Target, a glutaredoxin family protein from Alicyclobacillus: MSSNPRVVVYSSPTCSDCNAGKKFLTEHNIDYVDHDVSQQSEADALKKLTGKSIVPTFVINDKILYGFAASREEIEGLLLKSRS

Starting antibody Fv: VH: DVQLQESGPSLVKPSQTLSLTCSVTGDSVTSDVWSWIRKFPGNRLEYMGFVAPGGSKYYNPSLKSRISITRDTSKNQYYLDLNSVTTEDTATYYCANEPDSYWGQGTLVTVSA VL: DIVLTQSPATLSVTPGNSVSLSCRASQSVLDHLHWYQQKSHESPRLLIKYASELQSGIPSRFSGSGSGTDFTLSINSVETEDFGMYFCQQIFHAPPTFGGGTKLEIK

Predicted complex (target, then binder):
């Protein structure tokens, strides 16, 4: 049974910070669910969840983090700390 | 109606911490997104960061190592701390709520030796 | 970062005439573009949210249009109270950014 964290990313295809975040996840072999908020239903869902439609938004377990560059250190702590 | 009011020093010396308070009436600091924005001389606006209802925070990466936004629910206030200021941090500082975008009056903070 | 380019930088107009202000984003921000007015010695006031939604309490002579990268704020029959600075803002791609502003002044 995996105890891996649940990772959800709300993103847009043309968003460079979003793509950097997804590349980080892929390079560390972290599974994630991607929601493309260029589709209106996904943008509406993100607004309902957080009060904003800002991308990227990461949901890691139940923690919401905004921006990959802005949240990188915390994301690393949540996803990589078991390495030690 | 939601009203926001900034308070704090108007003059801060370089290398010190700029600390501002936003007092909120008409809404709770835990029920909305509360942000800090500054306007430099020459009309350039910069989005500094926010705190969301659940307590999650966002800081502009240009400020990340220096900025902290906190709140005190018993006083219905939220705060800006900006460390290690330089003269380039001279600006008018605004607190604001979202989504309705009510803004405080703004407070000019000058960073000068 | 998303660069928002506003044009013109200064727009001189006789009251009663209509104007359009431009904001162009360096990448698509969908409809997540907001317009603010700021008069001298006042705080910014939200006029239009999500490209075209008129904020409550704002006169109907203000309107917004556009999507993606090209956005327009229109003021039909400018009144003397409308003179001041106008800024666009995106809060879609982190970090949120503002345009450089358009000054609307009396001709």
């Amino acid at each position: 049974m995996s105890s891996n964290p649940r990772v959800v990313v709300y993103s847009s295809p043309t968003c460079s910070d979003c793509n950097a975040g997804k590349k980080f996840l892929t390079e560390h072999n972290i599974d994630y669910v991607d929601h493309d908020v260029s589709q209106q239903s996904e943008a509406d869902a993100l607004k309902k969840l957080t009060g904003k439609s800002i991308v990227p938004t990461f949901v890691i377990n139940d923690k919401i983090l905004y921006g990959f560059a802005a949240s990188r250190e915390e994301i690393e702590g949540l996803l990589l700390k078991s390495r030690s | 109606d939601v009203q926001l009011q900034e308070s704090g020093p108007s003059l801060v010396k370089p290398s010190q911490t700029l600390s501002l308070t936003c007092s909120v009436t008409g809404d709770s600091v835990t029920s909305d997104v509360w942000s800090w924005i500054r306007k430099f001389p020459g009309n350039r606006l910069e989005y500094m960061g926010f705190v969301a209802p659940g307590g999650s925070k966002y800081y502009n990466p240009s400020l990340k190592s220096r900025i902290s936004i906190t709140r005190d629910t018993s006083k219905n206030q939220y705060y800006l701390d900006l460390n290690s200021v330089t003269t380039e941090d001279t600006a008018t500082y605004y607190c604001a709520n979202e989504p309705d975008s009510y803004w405080g009056q703004g407070t000019l903070v000058t960073v000068s030796a | 970062d998303i660069v928002l380019t506003q044009s013109p930088a200064t727009l001189s107009v006789t009251p009663g005439n209509s104007v359009s202000l431009s904001c162009r984003a360096s990448q698509s921000v969908l409809d997540h573009l907001h317009w603010y007015q700021q008069k001298s010695h006042e705080s910014p006031r939200l006029l239009i949210k999500y490209a075209s939604e008129l904020q409550s309490g704002i006169p109907s002579r203000f309107s917004g249009s556009g999507s993606g990268t090209d956005f327009t704020l229109s003021i039909n029959s400018v009144e003397t109270e409308d003179f001041g600075m106008y800024f666009c803002q995106q809060i879609f791609h982190a970090p949120p950014t503002f345009g450089g502003g358009t000054k609307l002044e009396i001709k």

Binder residues carry the prefix H: (heavy chain) or L: (light chain), and target residues carry none. Numbering is sequential along each chain and follows no antibody scheme. All structures and binding outcomes described here come from computation, and none has been measured.

The site centres on the target loop from K52 to V55. In the starting model, CDR-L3 forms backbone hydrogen bonds with V55 and contacts S12, C15, V37 and I54, while the other light-chain loops reach S38 and K47. The heavy chain covers K52, the strand residues I64 and Y66, and the loop around A70. Each design is built on the best one so far, called the baseline, and compared with it.

## Design 1: L:A94Q

L:A94, in CDR-L3, rests against I54 and shares a backbone hydrogen bond with V55. With the starting Fv as the baseline, glutamine here sharply lowers predicted affinity, and the substitution is dropped.

The variant has no reliably modelled binding position, so new contacts cannot be assigned. A plausible explanation is that the close approach of the two backbones leaves room for a methyl group but not for a long polar side chain.

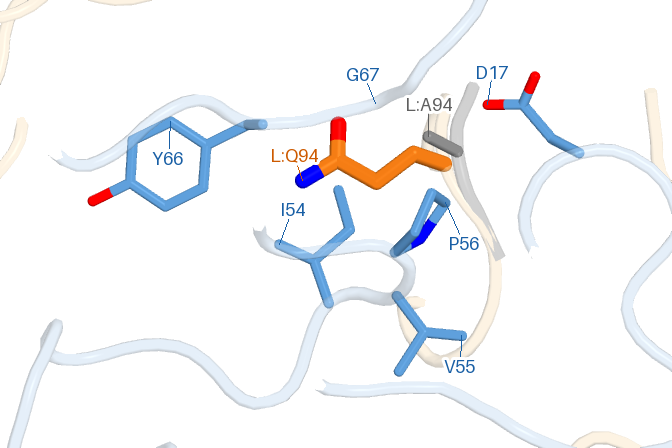
L:A94Q overlaid on the baseline pose, with the old side chain in gray, the new one in orange and target residues, including I54, V55 and P56, in blue. Dashes in these pictures mark polar contacts in a single prediction; the text goes by what most predictions agree on, which may be fewer bonds.

## Design 2: L:F92L and L:P96R

Both substitutions lie in CDR-L3. L:F92 contacts S12, V37 and V55 and pairs with the V55 backbone, while L:P96 lies against I54. With both applied, binding is predicted to be greatly reduced, and the baseline stands.

The modelled complex is too uncertain to interpret, and this comparison does not separate the two changes. Leucine offers less surface than phenylalanine, and arginine may bring unwelcome bulk and positive charge near K52.

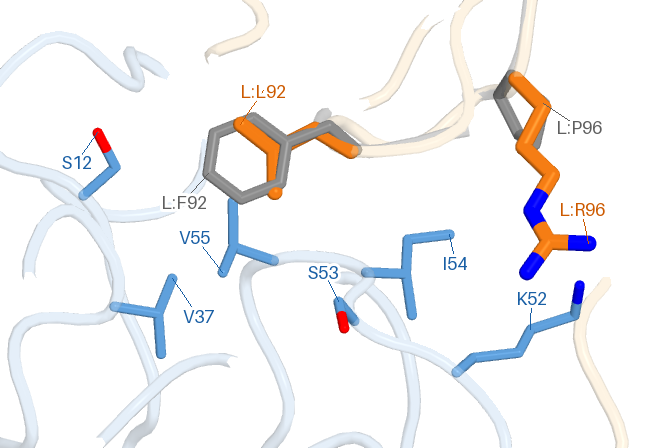
L:F92L and L:P96R overlaid on the baseline pose, with target residues S12, V37 and K52 to V55.

## Design 3: L:F92W

Tryptophan enlarges the aromatic side chain that sits against S12, V37 and V55. Predicted affinity for L:F92W is compromised, so the starting Fv remains the baseline.

No dependable pose emerges to explain the loss. The double ring may be too large to fit while the backbone at this position stays paired with V55.

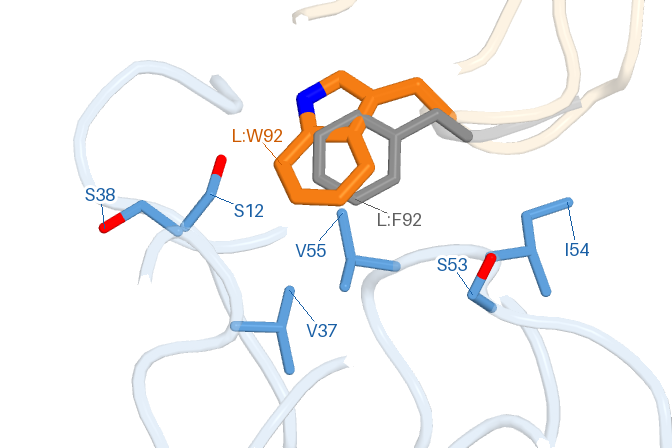
L:F92W with target residues including S12, V37, S38 and V55.

## Design 4: L:P96D

Aspartate replaces the CDR-L3 proline that touches I54. Should the binder carry L:P96D, its affinity is expected to rise substantially, and this design becomes the baseline.

L:D96 forms a salt bridge with K52. Nearby, H:F50 gains contact with I54 and H:E98 with K52. H:S56 moves its hydrogen bond from the I64 backbone to Y66, and L:H93 loses contact with V55. The gain probably comes from giving a countercharge to a lysine already flanked by the nonpolar H:V33 and H:F50, although removing proline may also let the loop adjust.

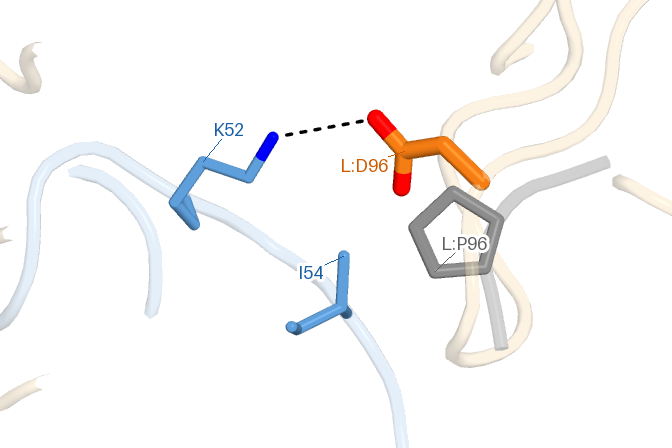
L:P96D with target residues K52 and I54.

## Design 5: H:F50D and L:H32Y

H:F50, in CDR-H2, spans K52, I54 and Y66. L:H32, in CDR-L1, touches S53 and hydrogen bonds to it. Relative to the baseline, the two substitutions markedly lower computed affinity, and neither is kept.

H:D50 contacts K52 and forms a salt bridge with it, but no longer reaches I54 or Y66. L:Y32 stays against S53 without the hydrogen bond. The binder shifts on the target, losing the H:V33 contact with K52 and the hydrogen bonds from H:Y47 to K52 and H:S56 to Y66. Another salt bridge to this lysine apparently cannot offset the lost packing and hydrogen bonds, though each substitution's share is unknown.

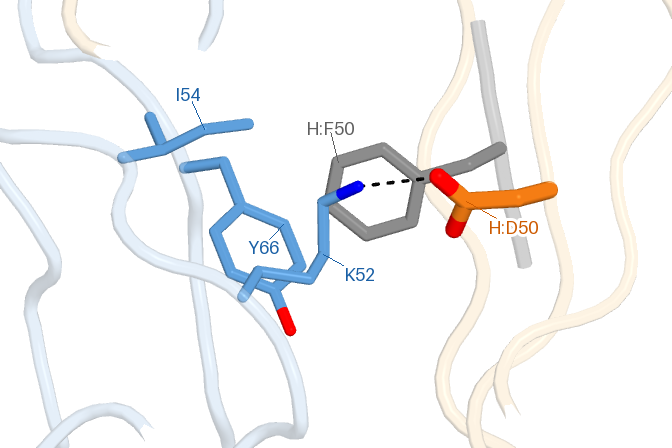
H:F50D with target residues K52, I54 and Y66.

## Design 6: H:S56R and L:D96N

H:S56, in CDR-H2, touches I64 and Y66 and hydrogen bonds to the latter. L:D96 makes the salt bridge to K52. With both substitutions applied, modelled binding is much weaker, and the baseline is unchanged.

The Fv cannot be placed on the target with confidence. Asparagine keeps roughly the shape of aspartate but removes its charge, and arginine may crowd the strand that serine approaches closely. Either could account for the loss.

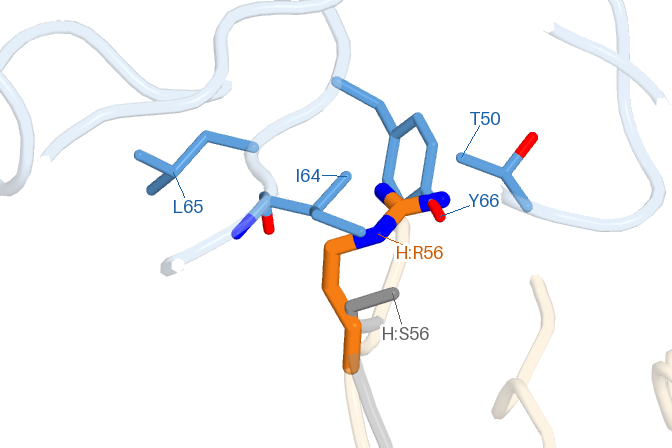
H:S56R overlaid on the baseline pose, with target residues T50, I64, L65 and Y66.

## Design 7: H:K57E

This substitution reverses the charge of a CDR-H2 residue that only grazes Y66. Predicted affinity for H:K57E is essentially unaltered, and the baseline keeps its lysine.

Glutamate is just as marginal a contact for Y66. Elsewhere, L:Q27 gains a hydrogen bond to S16 and H:K64 loses contact with A70. The side chain probably faces mostly solvent, where the sign of its charge matters little.

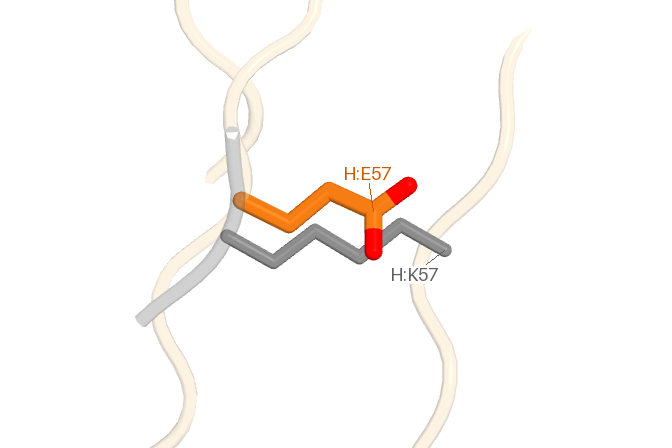
H:K57E, with no target residue near enough to be drawn.

## Design 8: H:V33N

H:V33, in CDR-H1, sits against G51 and K52. Should the binder carry asparagine here, its affinity is predicted to fall, so valine is retained.

H:N33 still touches K52 and adds a hydrogen bond to the T50 backbone, but gives up G51. H:S56 switches its hydrogen bond from Y66 to the I64 backbone, the L:I91 backbone replaces L:H32 as a hydrogen-bond partner of S53, and H:K64 leaves A70. Valine's nonpolar surface seems to suit this turn better, perhaps because one new hydrogen bond does not repay the cost of stripping water from an amide.

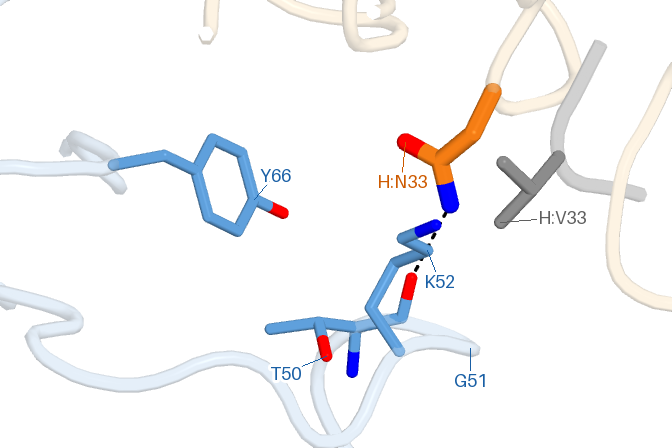
H:V33N with target residues T50, G51, K52 and Y66.

## Design 9: H:Y58W and L:D31N

H:Y58, in CDR-H2, lies against Y66 and A70, whereas L:D31, in CDR-L1, just brushes Q40. Against the baseline, this pair lowers predicted affinity by a wide margin and is discarded.

H:W58 keeps Y66 but exchanges A70 for I54, and L:N31 remains peripheral. H:K64 loses contact with A70, and the backbone hydrogen bond between L:A94 and V55 disappears. The larger ring may disturb the pairing of CDR-L3 with the target loop, although an effect of L:D31N cannot be excluded.

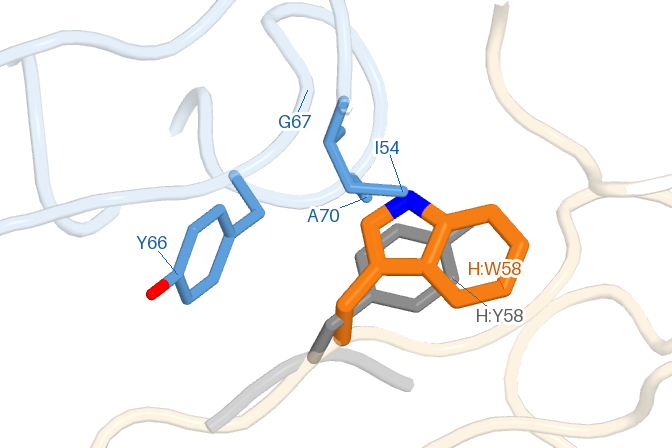
H:Y58W with target residues I54, Y66, G67 and A70.

## Design 10: L:F92L

Leucine, now as a single substitution, replaces the CDR-L3 phenylalanine that contacts S12, V37 and V55. With L:F92L applied, binding is predicted to be enhanced, and it joins L:P96D in the baseline.

L:L92 keeps both the packing and the backbone hydrogen bond with V55, while releasing S12 and V37. L:L30 takes up contact with V37, the L:I91 backbone hydrogen bonds to S53 in place of L:H32, and H:K64 loses A70. Together with the tryptophan result, this suggests that a smaller hydrophobic side chain lets CDR-L3 settle more comfortably. It also points to L:P96R as the likely liability in design 2, although the backgrounds differ.

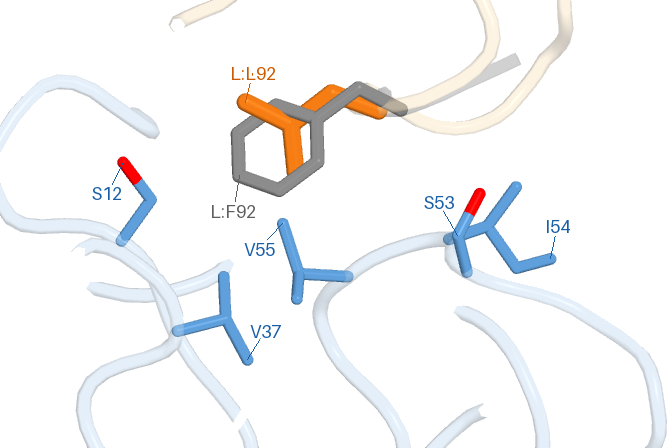
L:F92L with target residues S12, V37, S53, I54 and V55.

## Design 11: H:F50L

Leucine replaces the CDR-H2 ring that contacts K52, I54 and Y66. Computed affinity for H:F50L is severely compromised, and phenylalanine stays.

H:L50 reaches K52 and Y66 but not I54. K52 also loses its contact with H:V33 and its hydrogen bond with H:Y47, and the H:S56 hydrogen bond moves from Y66 to the I64 backbone. A new H:A52 contact with Y66 and a restored L:H32 hydrogen bond to S53 do not compensate. Hydrophobicity alone thus appears insufficient. The flat ring probably bridges all three target residues and organizes the surroundings of K52, consistent with design 5.

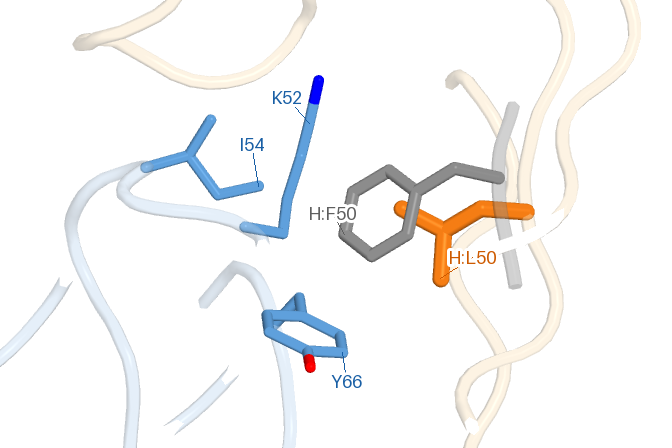
H:F50L with target residues K52, I54 and Y66.

## Design 12: H:F50L and L:L92I

H:F50, the contact for K52, I54 and Y66, again becomes leucine, while isoleucine replaces L:L92 against V55. Should the binder carry both, its affinity is expected to fall steeply, so design 10 remains the baseline.

H:L50 again misses I54, H:A52 gains Y66, and the hydrogen bonds from H:Y47 to K52 and H:S56 to Y66 are lost. L:I92 keeps the backbone pairing with V55, but its packing moves to S53, which loses its hydrogen bond with L:I91. Because H:F50L alone causes a large predicted loss, the effect of isoleucine is unresolved, except that it provides no rescue.

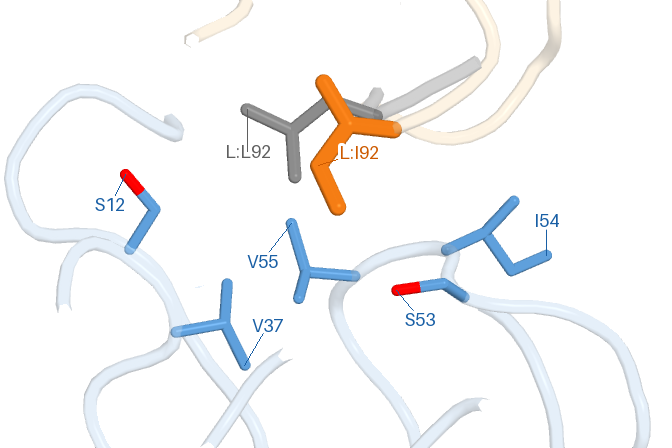
L:L92I with target residues including S53, I54 and V55.

## Design 13: H:Y59F

This substitution removes the hydroxyl from a CDR-H2 tyrosine that scarcely reaches A70. H:Y59F keeps predicted affinity near baseline and is not carried forward.

H:F59 makes no persistent contact with the target. Like its neighbour H:K57, this position seems to lie at the margin of the interface.

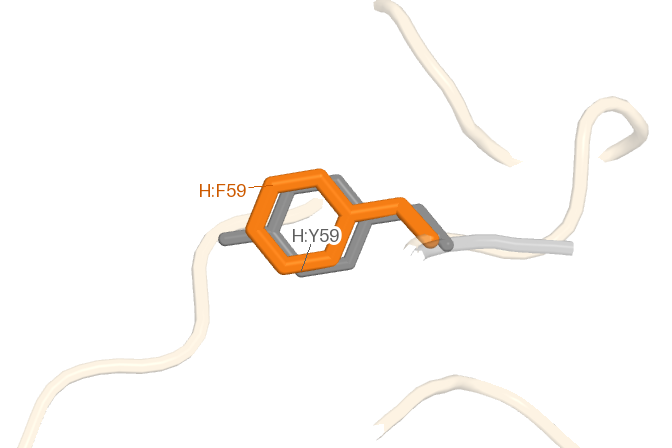
H:Y59F, with no target residue within drawing distance.

## Design 14: H:Y58F and H:P99N

In the current baseline, H:Y58 rests on Y66, and H:P99, in CDR-H3, has no stable target contact. With both substitutions applied, modelled binding is enhanced, and the pair enters the baseline.

H:F58 retains the Y66 contact, and H:N99 likewise does not steadily touch the target. The adjacent H:E98, however, gains a salt bridge with K47. Replacing proline may free CDR-H3 to orient that glutamate, while phenylalanine preserves aromatic packing without the bulk of tryptophan. Neither substitution is tested alone, so the gain belongs to the pair.

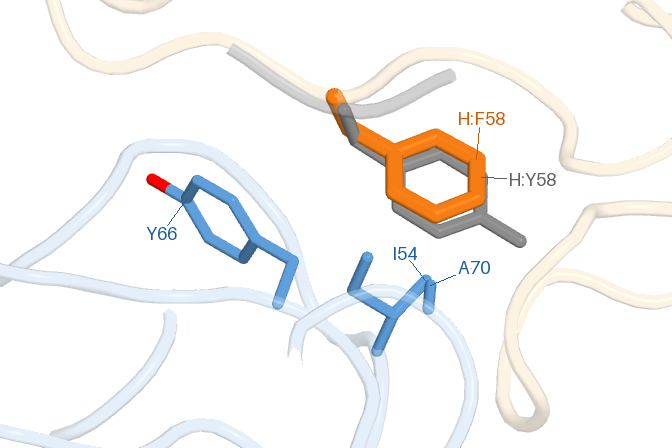
H:Y58F with target residues I54, Y66 and A70.

## Design 15: L:Y50W

Tryptophan replaces a CDR-L2 tyrosine that hydrogen bonds to S53 in the baseline. Predicted affinity for L:Y50W is about unaltered, and tyrosine is retained.

L:W50 loses the hydrogen bond and only skims S53. That bond therefore seems to contribute little, or its loss is offset in a way the contacts do not reveal.

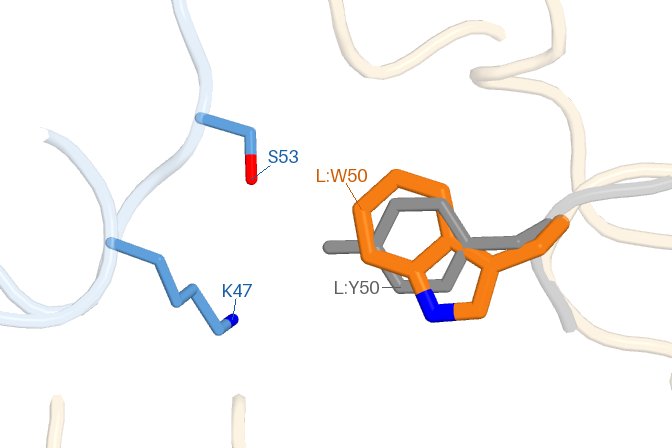
L:Y50W with target residues K47 and S53.

## Final design and target preferences

The best design overall is design 14, which carries L:P96D, L:F92L, H:Y58F and H:P99N. Its predicted binding is far better than that of the starting Fv, and its interface is modelled with confidence.

Final Fv: VH: DVQLQESGPSLVKPSQTLSLTCSVTGDSVTSDVWSWIRKFPGNRLEYMGFVAPGGSKFYNPSLKSRISITRDTSKNQYYLDLNSVTTEDTATYYCANENDSYWGQGTLVTVSA VL: DIVLTQSPATLSVTPGNSVSLSCRASQSVLDHLHWYQQKSHESPRLLIKYASELQSGIPSRFSGSGSGTDFTLSINSVETEDFGMYFCQQILHAPDTFGGGTKLEIK

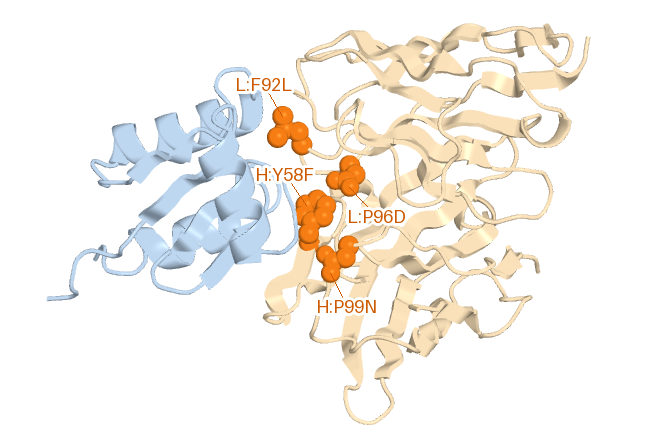
The final complex, with the target in pale blue, the binder in pale orange and the side chains that differ from the start as orange spheres.

The predictions favor a binder that surrounds K52 with both negative charge and nonpolar surface. L:D96 and H:E98 form the salt bridges, H:Y47 adds a hydrogen bond, and H:V33 and H:F50 supply the packing. H:E98 also pairs with K47 once H:Y58F and H:P99N are present. The I54 and Y66 surface is best served by phenylalanine at H:50, with a single aromatic ring at H:58 and the small H:S56 alongside. In CDR-L3, the models favor backbone pairing with V55 and modest nonpolar side chains, namely leucine at L:92 and alanine at L:94.

The predictions disfavor added bulk at L:92 or L:94, loss of the ring at H:50 and a polar amide at H:33. Designs with arginine or asparagine at L:96, arginine at H:56 or tryptophan at H:58 also fare poorly, though each of these is seen only alongside another substitution. H:57, H:59 and L:50 accept the substitutions tried with little change in predicted affinity.